Engineer: The target is a carrier domain-containing protein from Eisenbergiella, possibly just one domain of it, and the binder is a nanobody.

The target sequence: MMEKNIEKKVFNIFNKFVSGDRLDLLWNKERDSCLTSEIWGFSALDMLVLYFEIEKEFNIKAESYMVLEYGFSTVNKILRILQGGEVKG

The starting nanobody: QVQLVESGGGVVQTGDSLMLSCTVSGHTGRVAAAGWFRQTPRKQREFVAAISESGDSTIYGNSVKGRFTVSRDNAKNMVYLRMNSLKPEDTAVYFCAVLVETEDEYGRLRYYDYWGQGTQVTVSS

Computed backbone of the complex, before any changes:
């Protein structure tokens, strides 16, 4: 079960990358779409800053670029990583 | 008007070291992160290195890990790339890029991408 506080925090981080009306649409429809695809349009720099913002907010650490590419490629993958870092309950 | 100016490129020999600099000016918000990318005529743009706002976190592309070091000086608004043990395969145009956090028309904080024009690094065998 996804924790609502985690999802809200991640949504707020994304709000710095995507305008509000478009973010609402993408969040509702495209959580499994690749962030670097034309749908989301994240550049490689956007992905790096997204990672650094998530690292800061959730105090997590990725030690290689491959972990960032694989684990952070979609919204749902990011949420799964962040949920997996908390005790369920 | 945000401007990024790279410097330090040039022609060097295999095994040499070189330091690239990037000056970031004209921004009204914070520089949230900075990175270095490189481009050759025959390949897609390749990630080289990135550094967090504080400088406490760095990440490197696999082809440069252990040889290159990214750093920043926030007081001078500078971002650096020290390149050691250079190889002919490192020949490329190197681009500095930043995300700047600033307000949009509605007062909301947003990230905006800015890229330099690039500096050529050529490594002779």
């Amino acid at each position: 079960m996804m924790e609502k506080n985690i999802e809200k925090k991640v949504f707020n981080i994304f709000n710095k990358f995507v305008s509000g009306d478009r973010l609402d649409l993408l969040w509702n429809k495209e959580r499994d779409s690749c962030l670097t695809s034309e749908i989301w349009g994240f550049s490689a720099l956007d992905m790096l800053v997204l990672y650094f913002e998530i690292e800061k907010e959730f105090n997590i650490k990725a030690e290689s670029y491959m972990v960032l590419e694989y684990g952070f490629s979609t919204v749902n993958k990011i949420l799964r990583i962040l949920q997996g870092g908390e005790v369920k309950g | 008007q945000v401007q990024l100016v790279e410097s330090g490129g040039g022609v060097v020999q295999t095994g040499d070291s070189l330091m690239l600099s990037c000056t970031v000016s004209g921004h009204t918000g914070r520089v949230a992160a900075a990175g270095w990318f490189r481009q050759t005529p025959r390949k897609q743009r390749e990630f080289v290195a990135a550094i967090s706002e504080s400088g406490d976190s760095t990440i490197y592309g696999n082809s440069v890990k252990g040889r290159f070091t990214v750093s920043r000086d926030n007081a001078k608004n500078m971002v650096y790339l020290r390149m050691n043990s250079l190889k002919p395969e490192d020949t490329a145009v190197y681009f500095c890029a930043v995300l700047v956090e600033t307000e949009d028309e509605y007062g909301r904080l947003r990230y905006y991408d800015y890229w330099g024009q690039g500096t050529q690094v050529t490594v002779s065998s």

Where is the site?

Analyst: Mostly on helices, where the target's Leu45, Leu48, Val49, Phe52 and Tyr65 form a hydrophobic patch bordered by Lys16, Asp46, Glu53 and Glu55. Numbering is sequential along each chain, without an antibody scheme. Every structure and binding effect here is computed, not measured.

Engineer: What about mutating the binder's serine 52 to valine and arginine 110 to glutamine?

Analyst: Ser52, in CDR2, rests on the target's Phe52, while Arg110, in CDR3, lies against the target's Asn15 and Lys16 and hydrogen-bonds to the Asn15 backbone. The pair is computed to be strongly unfavorable. No reliable binding pose emerges, and either mutation could be responsible.

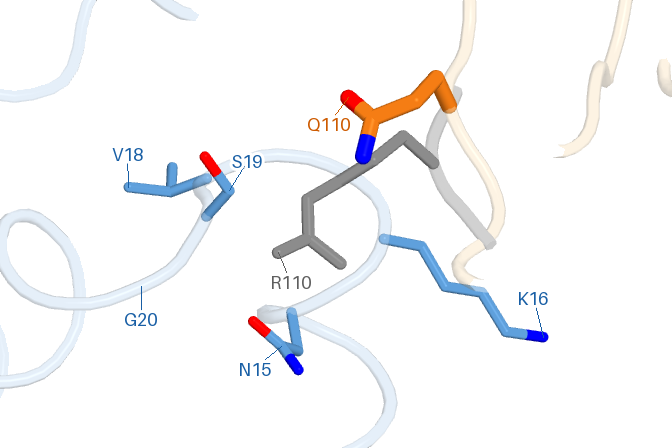
Arginine 110 to glutamine beside the target's Asn15 and Lys16, with the old side chain gray, the new one orange and target residues blue. Each close-up shows one of several predicted models, with close polar atoms joined by dashes; the description keeps to bonds found in a majority of the models.

Engineer: Alanine 50 to glutamate with tyrosine 111 to tryptophan?

Analyst: Ala50 in CDR2 touches the target's Leu48 and Phe52. Tyr111 in CDR3 contacts its Lys16, Phe17, Val49 and Glu53, hydrogen-bonding to the Lys16 backbone and to Glu53. This design is computed to be highly unfavorable, with no dependable pose. Burying a charge against hydrophobic residues may be costly, or the larger ring may not fit.

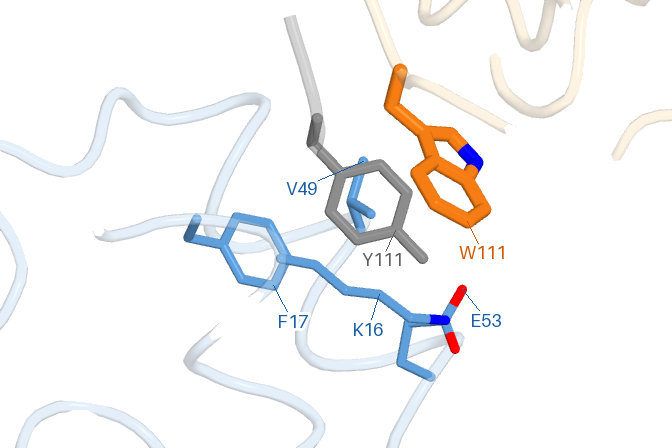
Tyrosine 111 to tryptophan among the target's Lys16, Phe17, Val49 and Glu53.

Engineer: And aspartate 113 to serine?

Analyst: This CDR3 aspartate only grazes the target's Leu45. The mutation is computed to be neutral, so the starting design remains the running best. Serine makes equally little contact, which may be why.

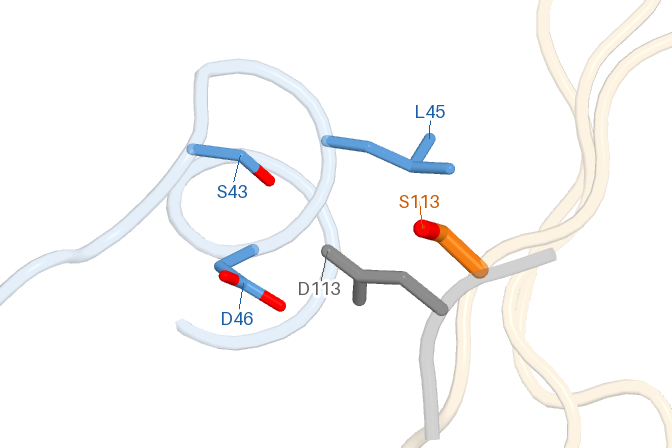
Aspartate 113 to serine near the target's Ser43, Leu45 and Asp46.

Engineer: In CDR1, what do arginine 30 to glutamine and alanine 33 to valine do?

Analyst: Arg30 forms a salt bridge with the target's Glu53 but sits near its similarly charged Lys16. Ala33 touches the target's Val49 and Phe52. Together the mutations are computed to be favorable, and both enter the running best.

Gln30 has no lasting contact, while Val33 keeps alanine's partners. The binder's Ala97 and Asp113 now meet the target's Leu45, and Leu99 reaches its Asp46, though Ala50, Arg110 and Tyr111 each lose a contact. Fuller hydrophobic packing or relief of repulsion could explain the gain.

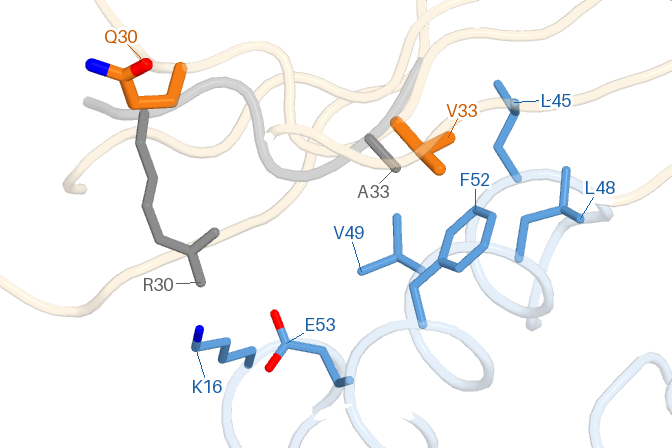
Alanine 33 to valine and arginine 30 to glutamine, with the target's Lys16, Val49, Phe52 and Glu53.

Engineer: How does valine 98 to threonine fare?

Analyst: Val98 in CDR3 hardly reaches the target's Leu45. The computed effect is negligible, and valine stays. Threonine, similar in shape, is just as peripheral, although the binder's Leu99 loses the target's Asp46 and Arg110 loses its bond to Asn15.

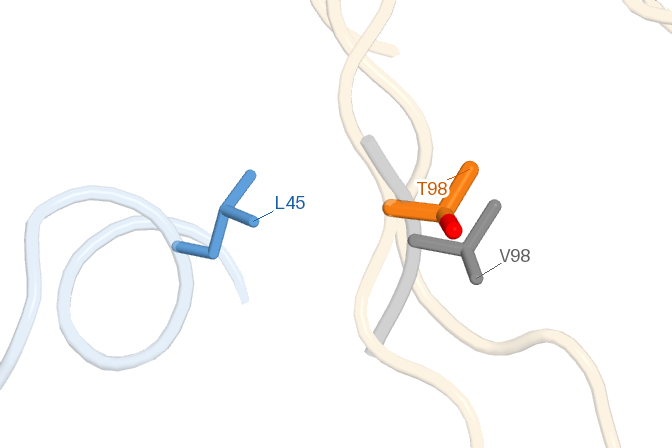
Valine 98 to threonine near the target's Leu45.

Engineer: Suppose we mutate alanine 50 to arginine and threonine 58 to valine.

Analyst: Both are in CDR2, with Ala50 against the target's Leu48 and Thr58 just brushing its Phe52. The combination is computed to be very unfavorable and yields no credible pose. A long, charged residue plausibly fits no better at position 50 than glutamate, but neither is examined alone.

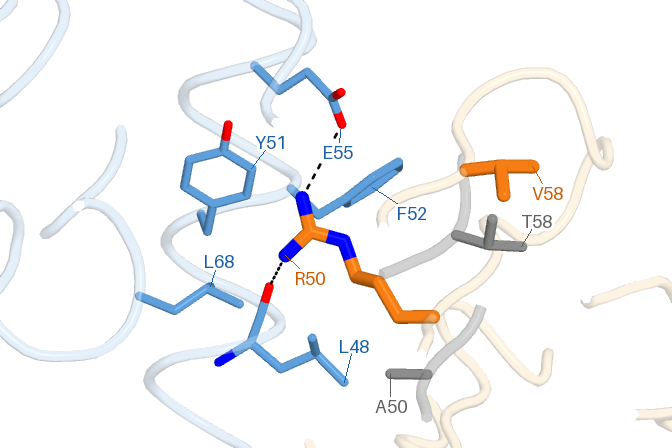
Alanine 50 to arginine and threonine 58 to valine, with the target's Leu48 and Phe52.

Engineer: Tyrosine 111 to asparagine plus aspartate 113 to isoleucine?

Analyst: Tyr111 covers the target's Lys16, Phe17 and Val49. Asp113 now hydrogen-bonds to the target's Ser43 and leans on Leu45, close to the like-charged Asp46. These mutations are computed to be severely unfavorable, leaving the pose uncertain. Removing the aromatic ring, the hydrogen-bonding group or both may be the cause.

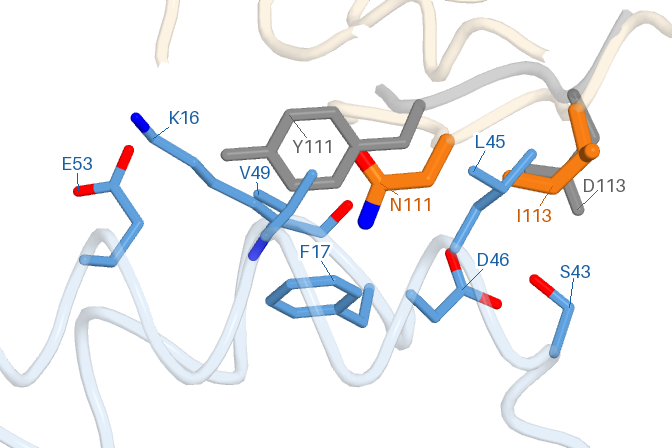
Tyrosine 111 to asparagine and aspartate 113 to isoleucine, laid onto the earlier design's pose near the target's Phe17, Ser43, Leu45 and Val49.

Engineer: What about valine 98 to tyrosine?

Analyst: Valine still has only marginal contact with the target's Leu45. Tyrosine is computed to be unfavorable. It gains no contact, and the binder's Leu99, Arg110 and Asp113 lose their links to the target's Asp46, Asn15 and Ser43, respectively. Since threonine is tolerated, the ring's bulk may be disturbing CDR3.

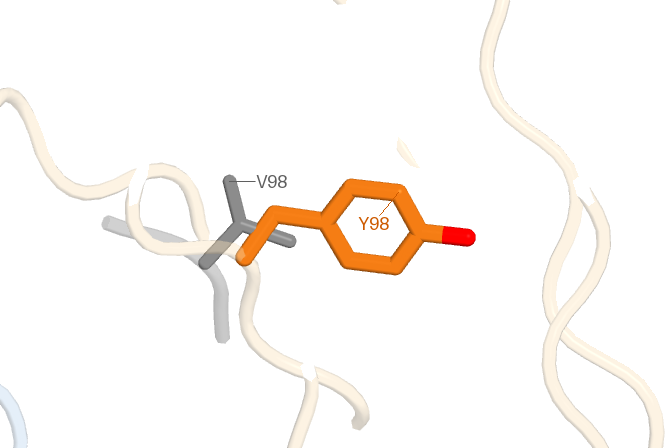
Valine 98 to tyrosine, with no target residue close enough to draw.

Engineer: Leucine 109 to glutamate with aspartate 113 to leucine?

Analyst: Leu109 in CDR3 skims the target's Lys16, and Asp113 engages its Ser43 and Leu45. The result is computed to be strongly unfavorable, with no trustworthy pose. Like isoleucine, leucine cannot hydrogen-bond through its side chain, though the new glutamate could also contribute.

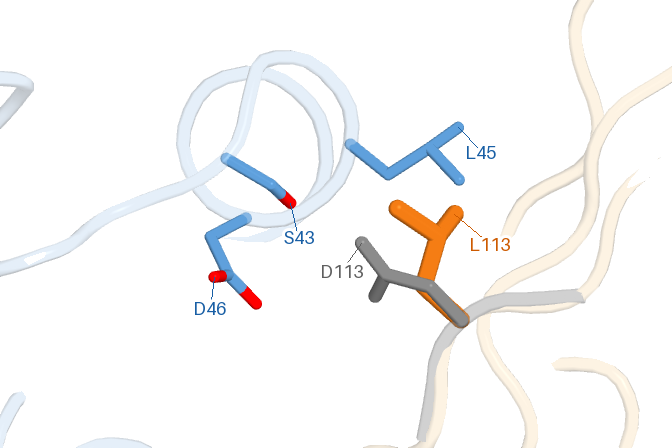
Aspartate 113 to leucine, laid onto the earlier design's pose beside the target's Ser43, Leu45 and Asp46.

Engineer: And serine 52 to asparagine with leucine 109 to isoleucine?

Analyst: Ser52 lies on the target's Phe52, and Leu109 scarcely meets its Lys16. This design is computed to be favorable and becomes the running best. Both new residues keep the same partners. The binder's Asn62 gains a hydrogen bond to the target's Ser64, while Glu101 loses its salt bridge to Lys16 and Arg110 its bond to Asn15. These contacts don't clearly explain the gain or assign it to either mutation.

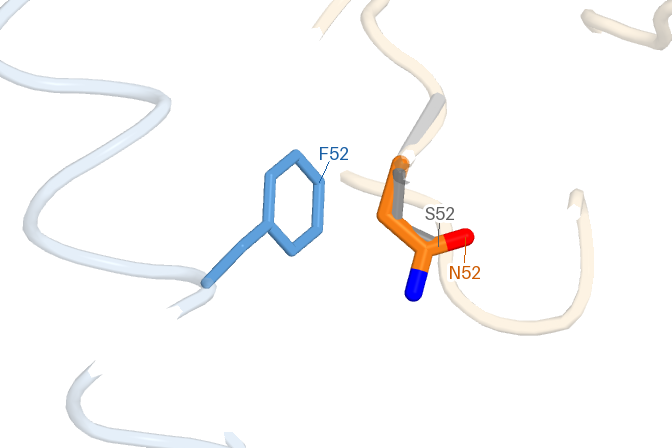
Serine 52 to asparagine against the target's Phe52.

Engineer: What if we mutate valine 33 to alanine, as it is in the starting design?

Analyst: Val33 now nestles against the target's Leu48, Val49 and Phe52. The reversal is computed to be very unfavorable. Alanine retains only Phe52. The binder's Asp113 loses its bond to the target's Ser43, although Ala50 regains the target's Phe52 and Tyr111 bonds to Glu53. This isolates position 33 and suggests that valine's extra methyl groups fill an important hydrophobic space.

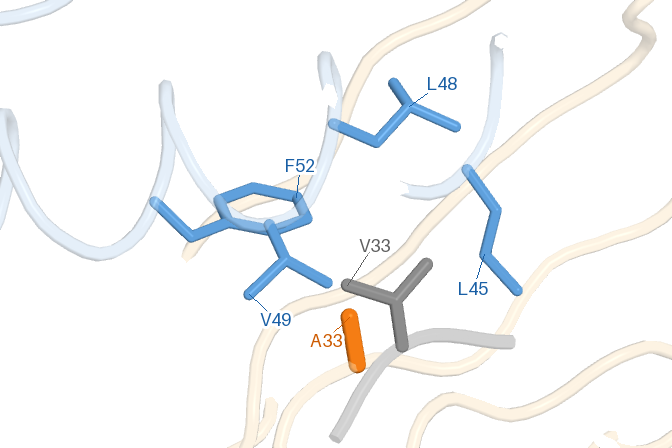
Valine 33 to alanine facing the target's Leu48, Val49 and Phe52.

Engineer: Asparagine 52 to glutamate?

Analyst: Asn52 sits against the target's Phe52. Glutamate is computed to be highly unfavorable, even though it touches the same ring. A carboxylate probably suits that nonpolar surface poorly, particularly on a helix carrying Glu53 and Glu55.

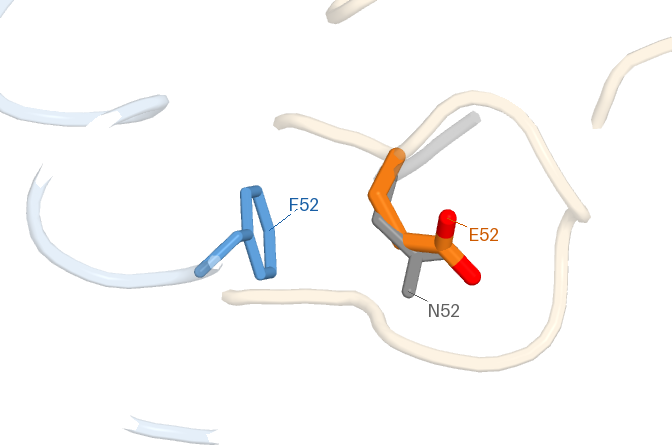
Asparagine 52 to glutamate beside the target's Phe52.

Engineer: How about aspartate 113 to asparagine?

Analyst: Asp113 bonds to the target's Ser43 and touches Leu45, with the negative Asp46 nearby. Neutralizing it is computed to be strongly unfavorable. Asparagine keeps both contacts, but elsewhere the binder's Ile59 loses the target's Tyr51 and Asn62 loses its bond to Ser64. Local contacts don't explain this. Serine's neutral result in the starting design suggests that the position's needs depend on context.

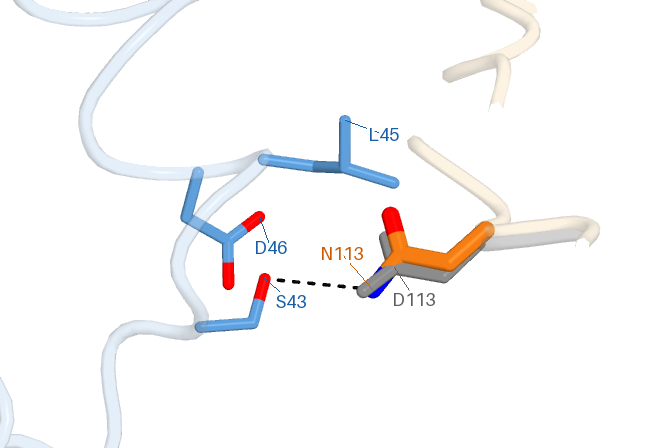
Aspartate 113 to asparagine near the target's Ser43, Leu45 and Asp46.

Engineer: Serine 57 to methionine together with aspartate 113 to asparagine?

Analyst: Ser57 in CDR2 touches the target's Phe52 and hydrogen-bonds to its Glu55 and Lys61, while Asp113 contacts its Ser43 and Leu45. The pair is computed to be very unfavorable, and no convincing pose results. Methionine lacks serine's hydroxyl, but Asn113 alone could account for the decline.

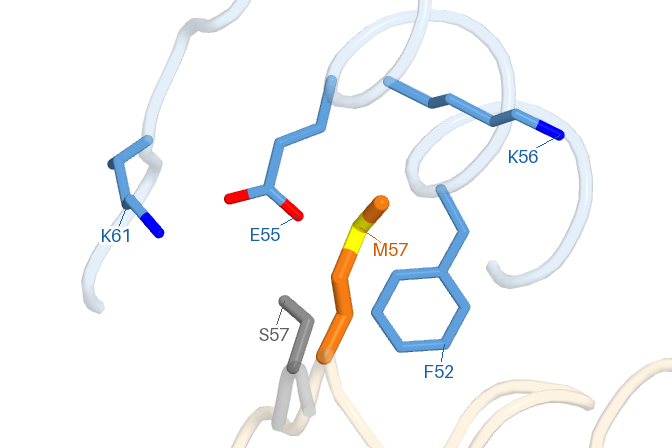
Serine 57 to methionine near the target's Phe52, Glu55 and Lys61.

Engineer: What do isoleucine 59 to lysine and leucine 99 to arginine do?

Analyst: Ile59 in CDR2 contacts the target's Tyr51, Ser64, Tyr65 and Leu68. Leu99 in CDR3 lies across its Leu45, Asp46 and Val49. This design is computed to be severely unfavorable. Arg99 keeps those partners and adds a salt bridge to Asp46, but Lys59 holds only the two tyrosines. The binder's Tyr60 and Asn62 lose hydrogen bonds, and Tyr111 leaves the target's Lys16. Poorer packing may outweigh the new charge pair.

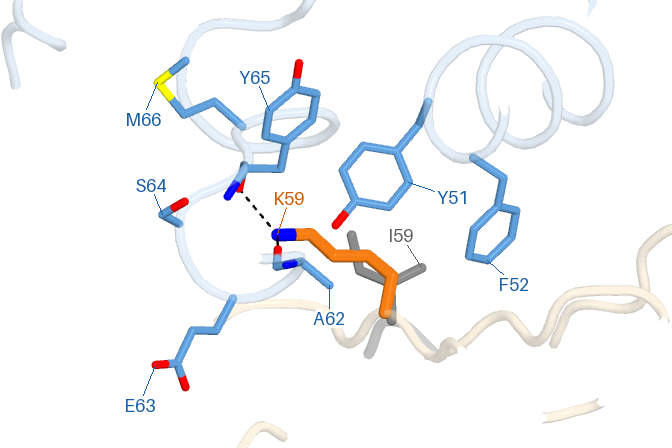
Isoleucine 59 to lysine beside the target's Tyr51, Ser64 and Tyr65.

Engineer: Serine 57 to tyrosine and tyrosine 111 to aspartate?

Analyst: Ser57 meets the target's Phe52, Glu55 and Lys61, and Tyr111 its Lys16, Phe17 and Val49. Together they are computed to be strongly unfavorable, without a reliable pose. Crowding at position 57 and loss of the ring at 111 are both plausible causes.

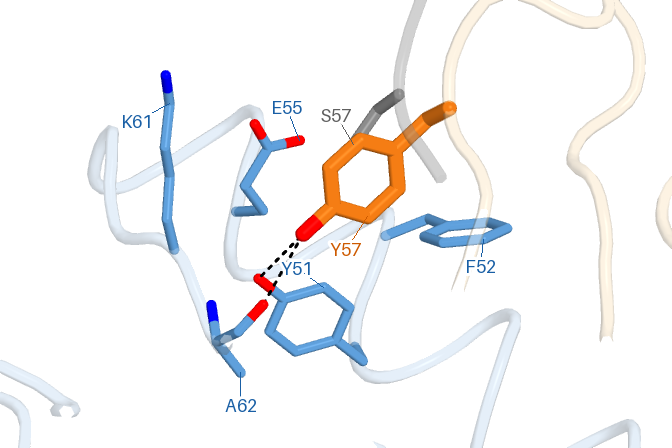
Serine 57 to tyrosine near the target's Phe52, Glu55 and Lys61.

Engineer: And alanine 32 to aspartate?

Analyst: Ala32 in CDR1 is only just in reach of the target's Val49. The mutation is computed to make little difference, so alanine stays. Aspartate remains at the margin, perhaps why its charge is tolerated. The binder's Thr58 gains a backbone hydrogen bond to the target's Lys61, while Tyr111 loses Phe17 and Trp115 loses Leu45.

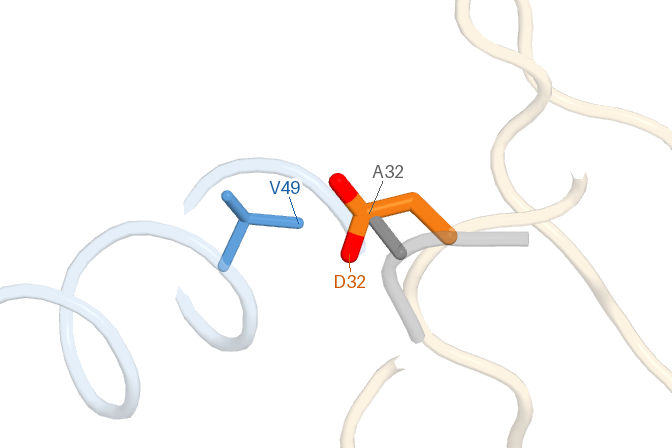
Alanine 32 to aspartate near the target's Val49.

Engineer: What about leucine 99 to asparagine?

Analyst: Leu99 spans the target's Leu45, Asp46 and Val49. Asparagine is computed to be favorable and joins the running best. It keeps Val49, gives up Leu45 and hydrogen-bonds to Asp46, while the binder's Ile59 loses the target's Tyr51. A compact amide likely suits this boundary between hydrophobic and acidic surface.

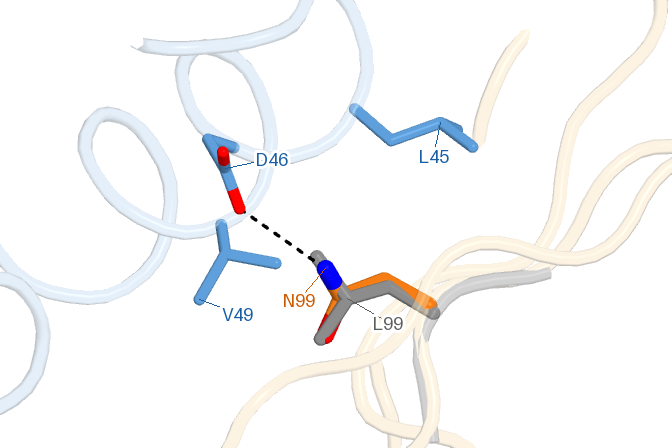
Leucine 99 to asparagine beside the target's Leu45, Asp46 and Val49.

Engineer: Which design is best overall?

Analyst: That one, carrying Gln30, Val33, Asn52, Asn99 and Ile109. It is computed to be far more favorable than the start, with a confidently modelled interface.

Its sequence: QVQLVESGGGVVQTGDSLMLSCTVSGHTGQVAVAGWFRQTPRKQREFVAAINESGDSTIYGNSVKGRFTVSRDNAKNMVYLRMNSLKPEDTAVYFCAVNVETEDEYGRIRYYDYWGQGTQVTVSS

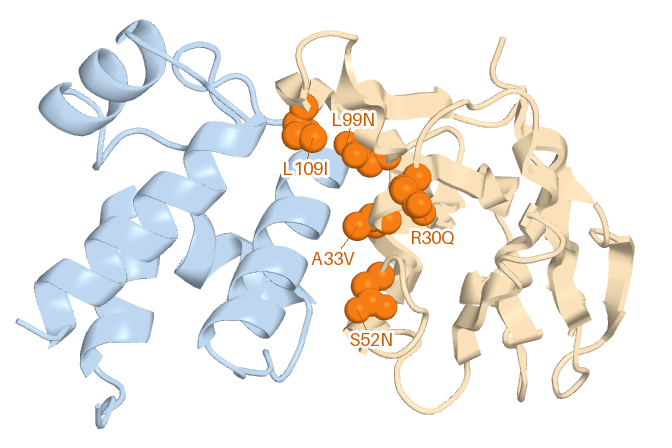
The whole final complex, with the target pale blue, the binder pale orange and side chains that differ from the start as orange spheres.

Engineer: So what does this target want from a binder?

Analyst: The predictions favor close hydrophobic packing, with valine rather than alanine at binder position 33 against the target's Leu48, Val49 and Phe52. The framework's Phe37, Phe47 and Trp115 extend that coverage. They also favor neutral, polar asparagine at 52, and at 99 facing the target's Asp46, while retaining Asp113 beside its Ser43.

The modelled interface further rests on a small Ala50, a hydrogen-bonding Ser57, a hydrophobic Ile59 and an aromatic Tyr111, though these are only mutated in pairs. The predictions argue against glutamate at 52, tyrosine at 98, asparagine at 113 and, less certainly, charge at 50 or 59. An added salt bridge or a removed repulsion does not by itself ensure better predicted binding.